# Designing a nanobody against a DUF370 protein

The target is a DUF370 domain-containing protein from Clostridia, possibly a single domain of it.

Target sequence: MYLHIGRDMIVPQEEIVAIIDIDLSRKSDLTREFLQVAEVEGALQAVAKDEEPKSCIITTSKVYLSSISSATLLKRAESGKLNLF

Starting nanobody, numbered sequentially along the chain: QVQLQESGGGLVQAGGSLRLSCAASERTFSIYGMGWFRQGPGKEREFAAAISFSIELTYYADSVKGRFTISRDNDKNTVYLQMNSLKPDDTAVYYCAASRGLPWLWRDGEDEIDYWGQGTQVTVSS

The two are predicted to dock like this:
């Protein structure tokens, strides 16, 4: 099972730890520091580098910044599970 | 510590172009996001553009989006601001900035900025 997170990027759903709103990086020191460390360690990746990030997809191996909202991504993940063939 | 040195400012006619450069004095530059703020006459300093440390994420103020392009050359420890289609309202002192913060946080204010340059004047005549 895969989740489409923008452009041509897909992520295996079993690897997803969390999907959060990027605005948490403004409100939470822990979230801000987590993302800063992820970039320094080479784990941070922007799905669309020319678009404002709206969500952060945390996986077991990488952290993705997506221009798709966390609400939309969560709805896709839930709909995919319910509508799997 | 990082010292930032701007160059490329000057006088230009409306509709013209300038390219600003900012050279960082320390090799640790490669772990800092870099960007530009500007302060026009009688105005508060405002965010213009930022570029991330490693992921090539760029972020622009609405007032410059589509006209300004930020880029960086890590081998030269330098960030550039290509300014096209300049308007008289772009007249300002442009300050280079460096931060370990992420580019979208720079629009919220200067609290995330670790290092500042001395500024370079850009004047756009009508």
């Amino acid at each position: 099972m895969y989740l489409h997170i923008g452009r041509d990027m897909i992520v295996p759903q079993e690897e997803i730890v969390a999907i959060i709103d990027i605005d948490l990086s403004r409100k939470s020191d822990l979230t801000r520091e987590f993302l800063q460390v992820a970039e320094v360690e080479g784990a941070l990746q922007a799905v669309a580098k020319d678009e404002e990030p709206k969500s952060c997809i945390i996986t077991t191996s990488k952290v993705y910044l997506s221009s798709i909202s966390s609400a939309t991504l969560l709805k896709r993940a839930e709909s995919g599970k319910l509508n799997l063939f | 510590q990082v010292q930032l040195q701007e160059s490329g400012g000057g006088l230009v006619q409306a509709g013209g172009s300038l390219r600003l450069s900012c050279a960082a004095s320390e090799r640790t530059f490669s772990i800092y996001g870099m960007g530009w703020f500007r302060q026009g006459p009688g105005k508060e300093r405002e965010f213009a553009a930022a570029i991330s440390f490693s992921i090539e994420l760029t972020y622009y103020a609405d007032s410059v989006k589509g006209r300004f392009t930020i880029s960086r050359d890590n081998d030269k420890n330098t960030v550039y601001l290509q300014m096209n289609s300049l308007k008289p309202d772009d007249t300002a002192v442009y300050y280079c900035a460096a931060s370990r913060g992420l580019p979208w946080l720079w629009r919220d204010g200067e609290d995330e900025i670790d290092y500042w340059g001395q500024g370079t004047q850009v004047t756009v005549s009508s």

Structures and outcomes here are computed, not measured, so every verdict on binding is a prediction from a modeled interface.

## Step 1: L105T

Problem: What happens when the binder's L105, in CDR3, becomes threonine?

Solution: L105T ranks lower than the starting design and is dropped. Leucine rests against the target's R26 and R32, whereas the variant cannot be placed reliably. Threonine is probably too short and polar to cover the hydrocarbon stems of those arginines.

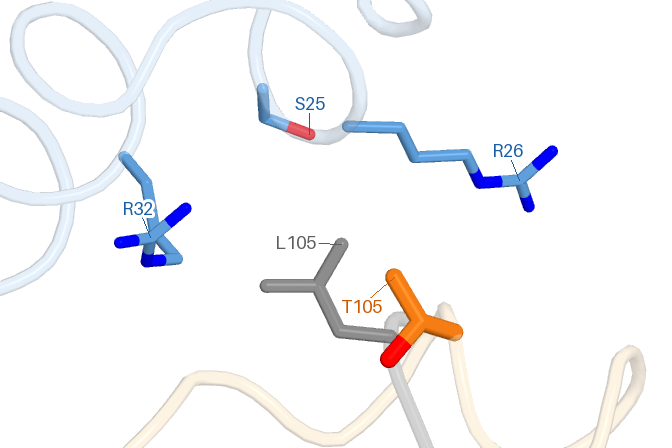
L105T beside target S25, R26 and R32, with the old side chain gray, the new one orange and target residues blue. These views use one predicted model apiece and draw its polar contacts as dashes; some don't hold up in repeat predictions, and the text doesn't count them.

## Step 2: I55Y

Problem: How does tyrosine fare in place of the binder's I55, in CDR2?

Solution: I55Y ranks about level with the start, which stays. Isoleucine lies against target L44, while tyrosine finds no lasting partner. Elsewhere, binder S52 gains a hydrogen bond to target E39, binder W104 meets target L35, and binder L57 trades target K49 and P53 for L65. These shifts may cancel out.

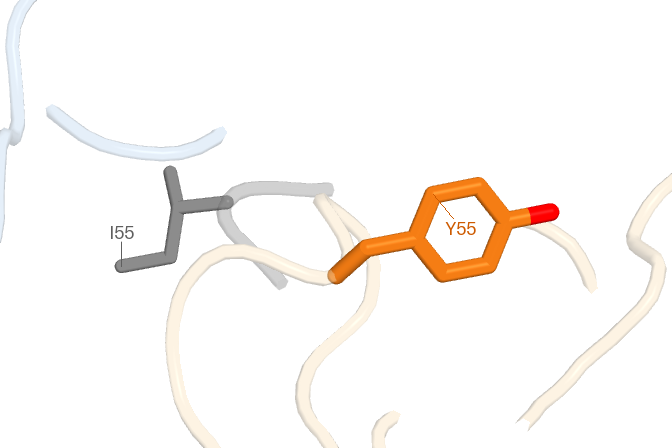
I55Y, with the old binder laid onto the new pose and no target residue near enough to draw.

## Step 3: I55L

Problem: What if the binder's I55 becomes its isomer, leucine?

Solution: Predicted binding is essentially unchanged, and I55L is not kept. Leucine leaves target L44 and only grazes K49. Binder F53 loses its backbone hydrogen bond to target E39 and binder L57 leaves target P53, while binder W104 gains target L35. Isoleucine's particular shape seems dispensable.

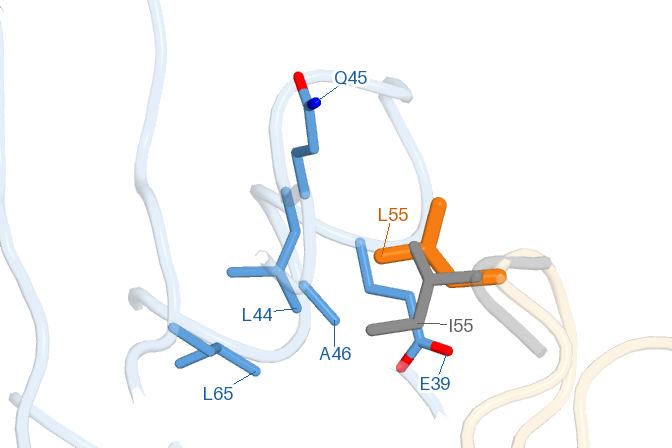
I55L among target E39, L44, Q45, A46 and L65.

## Step 4: W104I

Problem: What follows from replacing the binder's W104, in CDR3, with isoleucine?

Solution: W104I is predicted to bind more weakly than the start, so tryptophan stays. Its rings nestle among target I22, P53 and L65, and it hydrogen-bonds to target S25. The variant's placement is uncertain, but isoleucine presumably cannot span that patch, and its side chain offers no hydrogen bond.

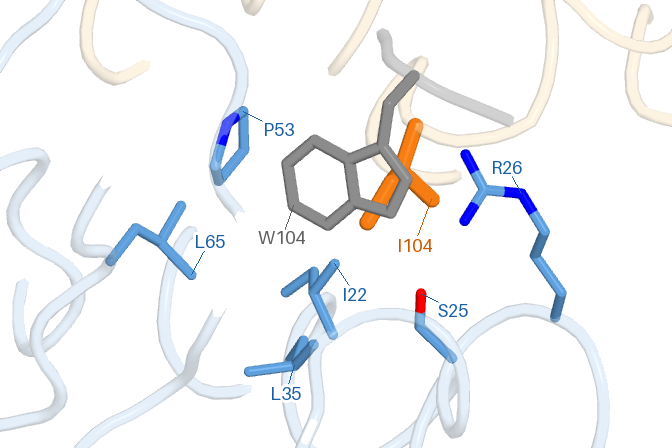
W104I laid onto the earlier design's pose, with target I22, S25, R26, L35, P53 and L65.

## Step 5: R100H

Problem: How does the design respond when binder R100, in CDR3, becomes histidine?

Solution: R100H scores on a par with the start and is set aside. Arginine only brushes target Q36, and histidine forms a backbone hydrogen bond with it. Such a bond need not depend on the side chain, which may be why the replacement matters little.

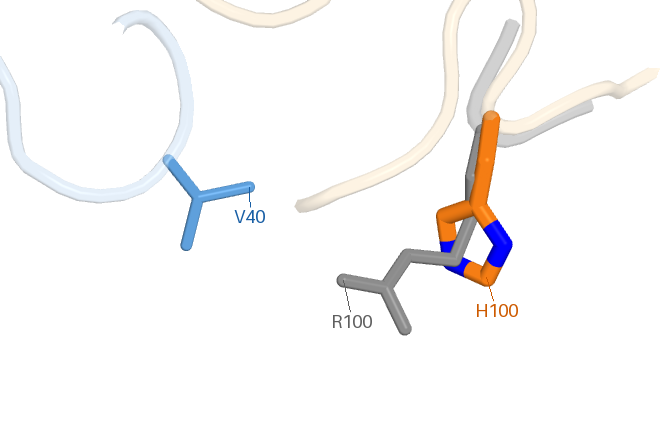
R100H with target V40.

## Step 6: G101R

Problem: What does arginine do in place of the binder's G101, in CDR3?

Solution: G101R leaves the ranking about where it was, so the start remains the best design so far. Glycine makes glancing contact with target Q36. Arginine brings its positive charge near target R32, and binder F53 stops packing against target E39. Both look unfavorable, so the contacts do not explain the tie.

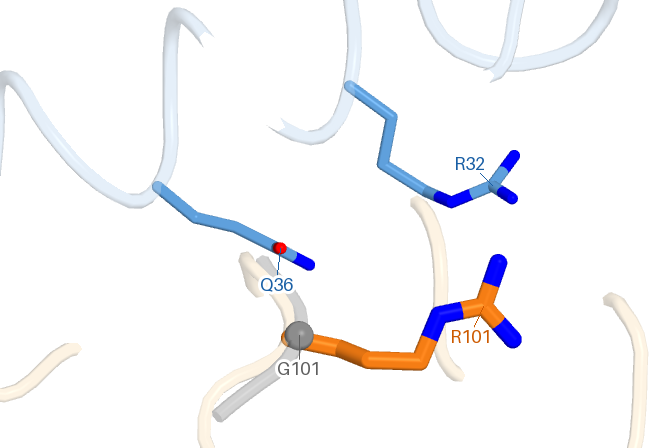
G101R near target R32 and Q36.

## Step 7: W104R

Problem: What if the binder's W104 becomes arginine?

Solution: W104R scores far below the start and is discarded. No dependable pose emerges to replace tryptophan's fit against target I22, S25, P53 and L65. Like isoleucine, arginine lacks the broad rings. It also brings a positive charge toward a largely nonpolar patch beside target R26, a plausible reason for the larger penalty.

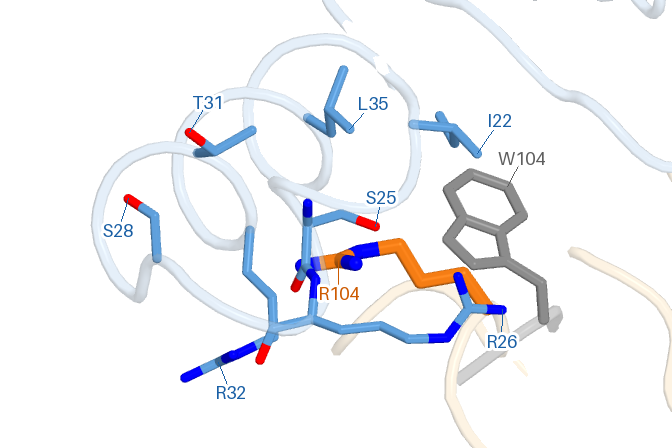
W104R laid onto the earlier design's pose, with target I22, S25, R26, R32 and L35.

## Step 8: E56G

Problem: How does glycine fare in place of the binder's E56, in CDR2?

Solution: E56G ranks higher than the start and becomes the best design so far. Glutamate's salt bridge to target K49 shrinks to a faint touch. However, binder I55 gains packing and a backbone hydrogen bond with target E39, and binder W104 reaches target L35. Salt bridges often contribute little when water competes, and flexible glycine may let the loop settle more snugly.

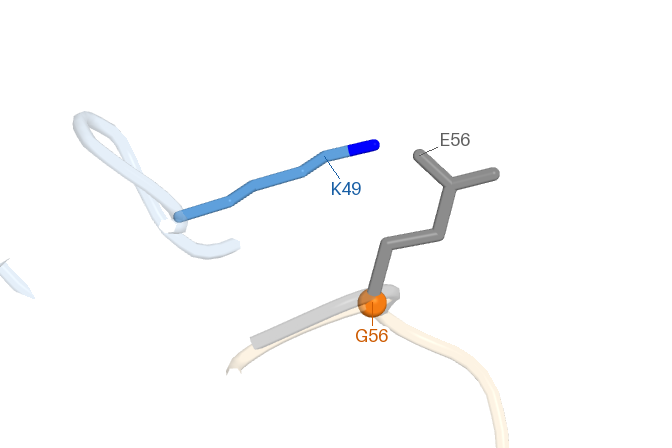
E56G beside target K49.

## Step 9: R107K

Problem: With E56G carried forward, what happens when binder R107, in CDR3, becomes lysine?

Solution: R107K roughly ties with the best design so far and is not adopted. Both side chains form a salt bridge with target E52 while sitting near the like-charged target R26. Keeping the charge apparently preserves that balance of attraction and repulsion.

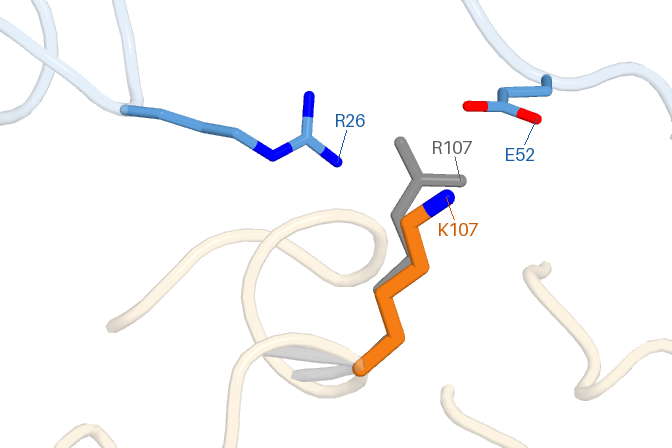
R107K with target R26 and E52.

## Step 10: L57F

Problem: What comes of changing the binder's L57, in CDR2, to phenylalanine?

Solution: L57F is predicted to destabilize the complex greatly, and leucine is retained. Leucine fits against target A46, K49 and P53, but the variant has no trustworthy placement. The rigid aromatic ring may be too bulky for that space, even though it is also hydrophobic.

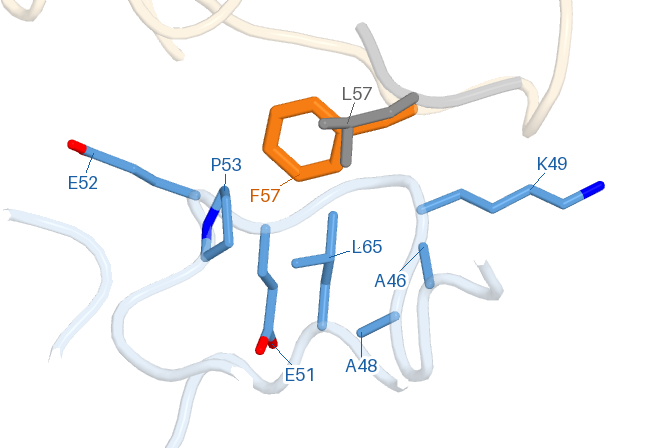
L57F among target A46, A48, K49, E51, E52, P53 and L65.

## Step 11: S52T

Problem: How does threonine compare with the binder's S52, in CDR2?

Solution: S52T ranks far lower than the best design so far and is dropped. Serine scarcely meets target E39, and the variant's pose is unresolved, so contacts cannot account for the size of the fall. The added methyl group might disturb the loop's shape.

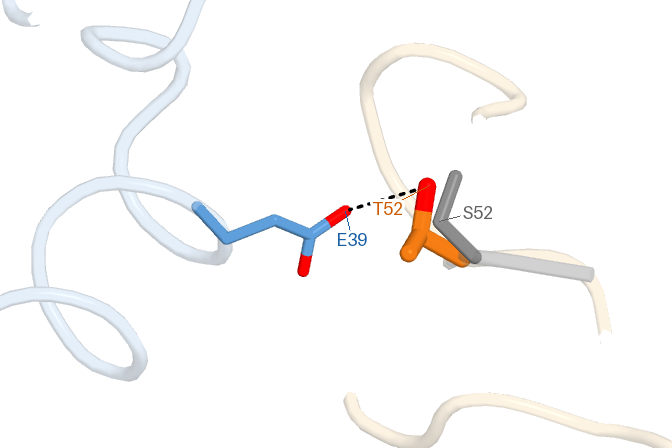
S52T beside target E39.

## Step 12: S54T

Problem: What happens when the binder's S54, also in CDR2, becomes threonine?

Solution: S54T scores below the best design so far, so serine stays. Serine hydrogen-bonds to target E39 through both backbone and side chain. Threonine keeps the side-chain bond and adds packing but loses the backbone bond, while binder I55 loses its own backbone bond and packing with E39. The branched side chain seems to nudge the loop out of position.

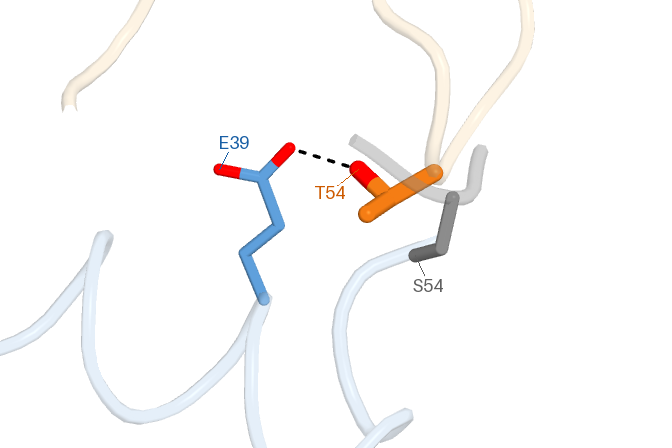
S54T next to target E39.

## Step 13: S54Y

Problem: What if the binder's S54 becomes tyrosine?

Solution: The S54Y variant is predicted to bind much more weakly and is rejected. Serine's hydrogen bonds to target E39 give way to a complex that cannot be modeled with confidence. Tyrosine carries its hydroxyl much farther from the backbone. Taken with S54T, this suggests that the penalty grows with bulk.

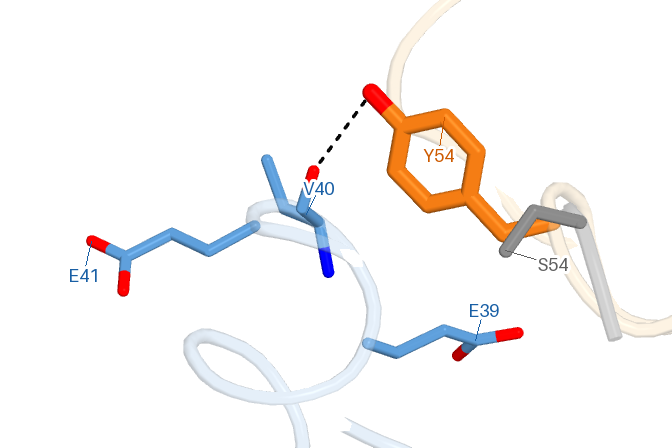
S54Y with target E39, V40 and E41.

## Step 14: G109L

Problem: What does leucine do in place of the binder's G109, in CDR3?

Solution: G109L is predicted to stabilize the complex and joins E56G in the best design so far. Neither glycine nor leucine holds a consistent target contact here. Target E52 even loses its hydrogen bond to binder Y59 and its salt bridge to binder R107. The contacts leave the gain unexplained, though replacing glycine may restrain the loop.

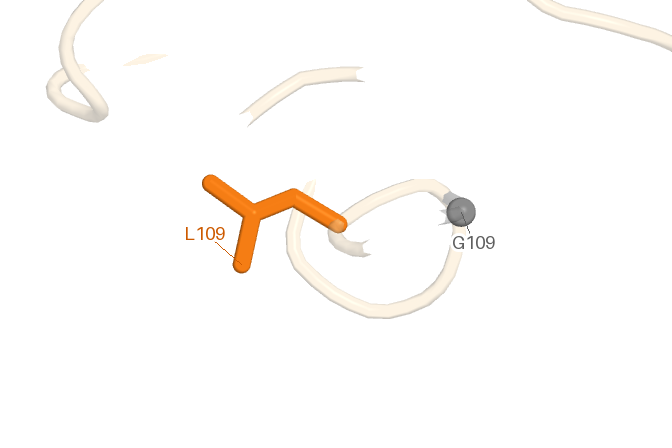
G109L, with the old binder laid onto the new pose and no target residue within drawing range.

## Step 15: L102I

Problem: How does the design respond when binder L102, in CDR3, becomes isoleucine?

Solution: L102I scores far below the best design so far and is not kept. Leucine touches target L35 and L44, whereas isoleucine reaches only L35. Backbone hydrogen bonds from binder R100 to target Q36 and from binder W104 to target R26 disappear, and binder R107 nears the like-charged R26. Branching closer to the backbone probably spoils the fit and shifts CDR3.

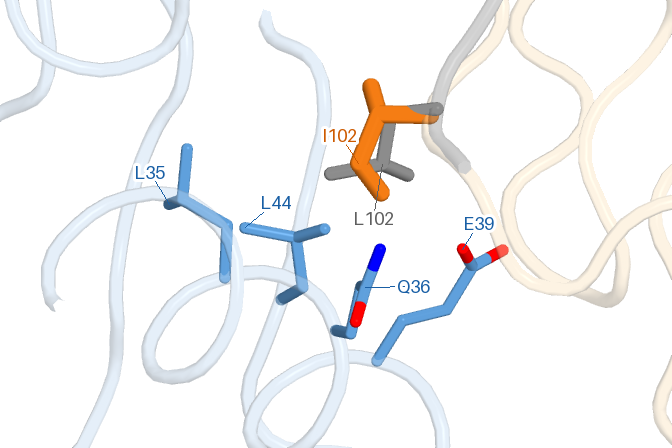
L102I among target L35, Q36, E39 and L44.

## Step 16: L57T

Problem: What follows from replacing the binder's L57 with threonine?

Solution: Much weaker binding is predicted for L57T, so leucine stays. Threonine keeps target K49 but loses A46 and P53, and binder I55 gives up its packing and backbone bond with target E39. New packing, of binder Y59 on target P53 and binder L102 on target R32 and Q36, evidently does not compensate. Alongside L57F, this suggests a need for a medium-sized nonpolar side chain.

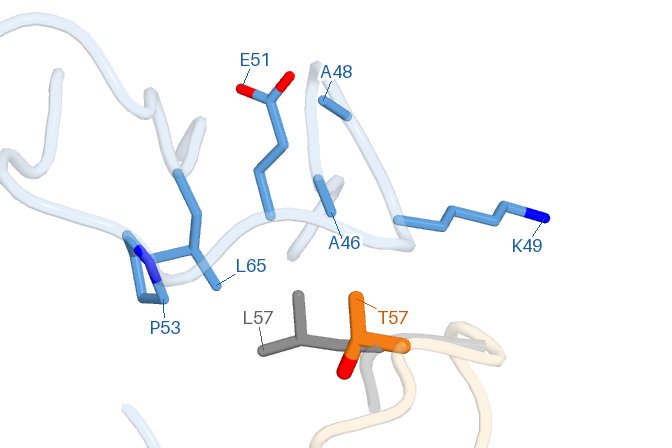
L57T among target A46, A48, K49, E51, P53 and L65.

## Step 17: G101L

Problem: What if the binder's G101 becomes leucine?

Solution: The G101L variant is predicted to bind more tightly and becomes the best design so far. Glycine skims target Q36, and leucine only skims Q36 and R32, but binder L109 now packs against target R32. The benefit may therefore be indirect. Leucine could steady the loop without the charge that arginine brought near R32, although G101R was tried on the starting design.

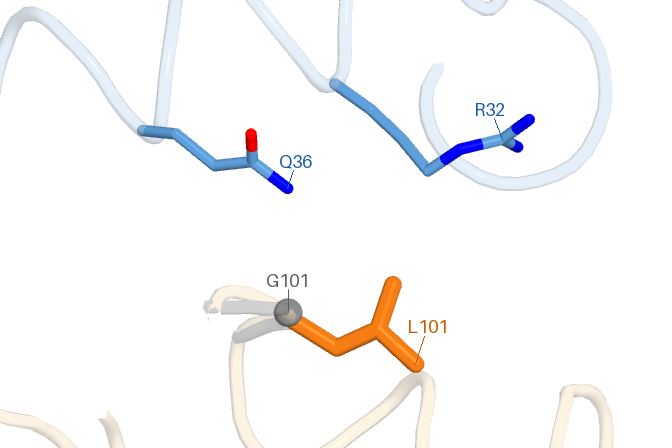
G101L near target R32 and Q36.

## Step 18: L102I

Problem: With G101L next door, how does isoleucine fare in place of the binder's L102?

Solution: L102I again ranks far lower and is discarded. Contact with target L35 survives, and contact with L44 does not. Hydrogen bonds from binder F53 and S54 to target E39 are lost, as is binder W104's packing on L35. Binder S52 gains a hydrogen bond to E39, and binder I55 a backbone one to target K49. Losing L44 is common to both attempts, making it a likely cause.

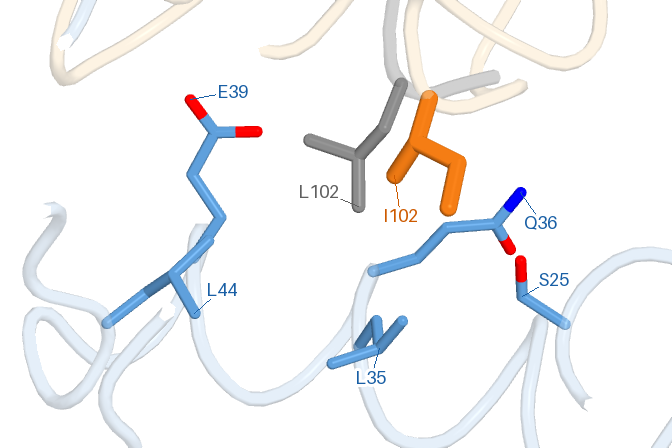
L102I with target S25, L35, Q36, E39 and L44.

## Step 19: L109Q

Problem: What happens when the binder's L109 becomes glutamine?

Solution: L109Q scores about even with the best design so far, which keeps leucine. Packing against target R32 fades to light contact with R26 and R32. That packing thus seems inessential, and having a residue other than glycine here may matter more than hydrophobicity.

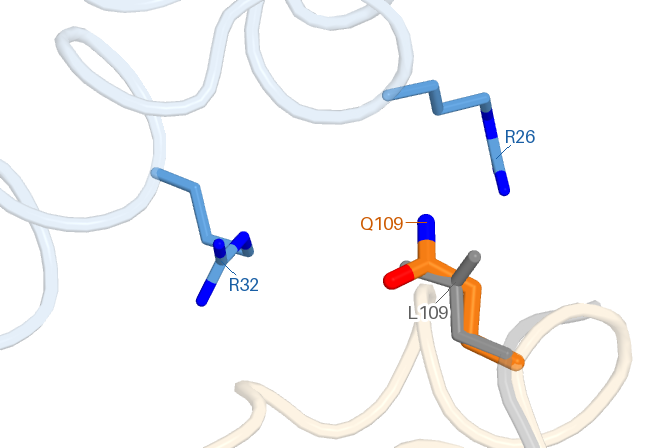
L109Q beside target R26 and R32.

## The resulting design

The best design overall carries E56G, G101L and G109L. It ranks far higher than the start, and its interface is predicted with moderate confidence.

Final sequence: QVQLQESGGGLVQAGGSLRLSCAASERTFSIYGMGWFRQGPGKEREFAAAISFSIGLTYYADSVKGRFTISRDNDKNTVYLQMNSLKPDDTAVYYCAASRLLPWLWRDLEDEIDYWGQGTQVTVSS

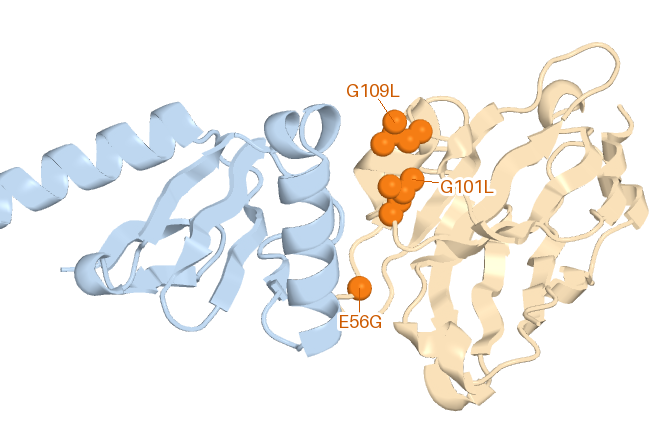
The whole final complex, with the target pale blue, the binder pale orange and the replacements E56G, G101L and G109L as orange spheres.

## What this target wants from a binder

The predictions favor closely fitted hydrophobic side chains at the core. Binder W104 covers target I22, L35, P53 and L65 while hydrogen-bonding to S25. Binder L102 spans target L35 and L44, binder L57 lies against target A46 and K49, and binder L105 covers target S25, R26 and R32. Every replacement tried at these positions ranks lower, even leucine to isoleucine.

The main polar anchor appears to be target E39, held by backbone hydrogen bonds from binder F53, S54 and I55. Around it, the predictions favor small serines at binder positions 52 and 54, and glycine over glutamate at 56. Binder D108 forms a salt bridge with target R26, though no step tests its worth.

In CDR3, the predictions prefer leucine to glycine at binder positions 101 and 109, with glutamine about as good at 109. Binder positions 55, 100 and 107 tolerate the replacements tried. What the models advise against is extra bulk at binder 52 or 54, a smaller or positively charged residue at 104, a short polar one at 105, and reshaping the leucines at 57 and 102.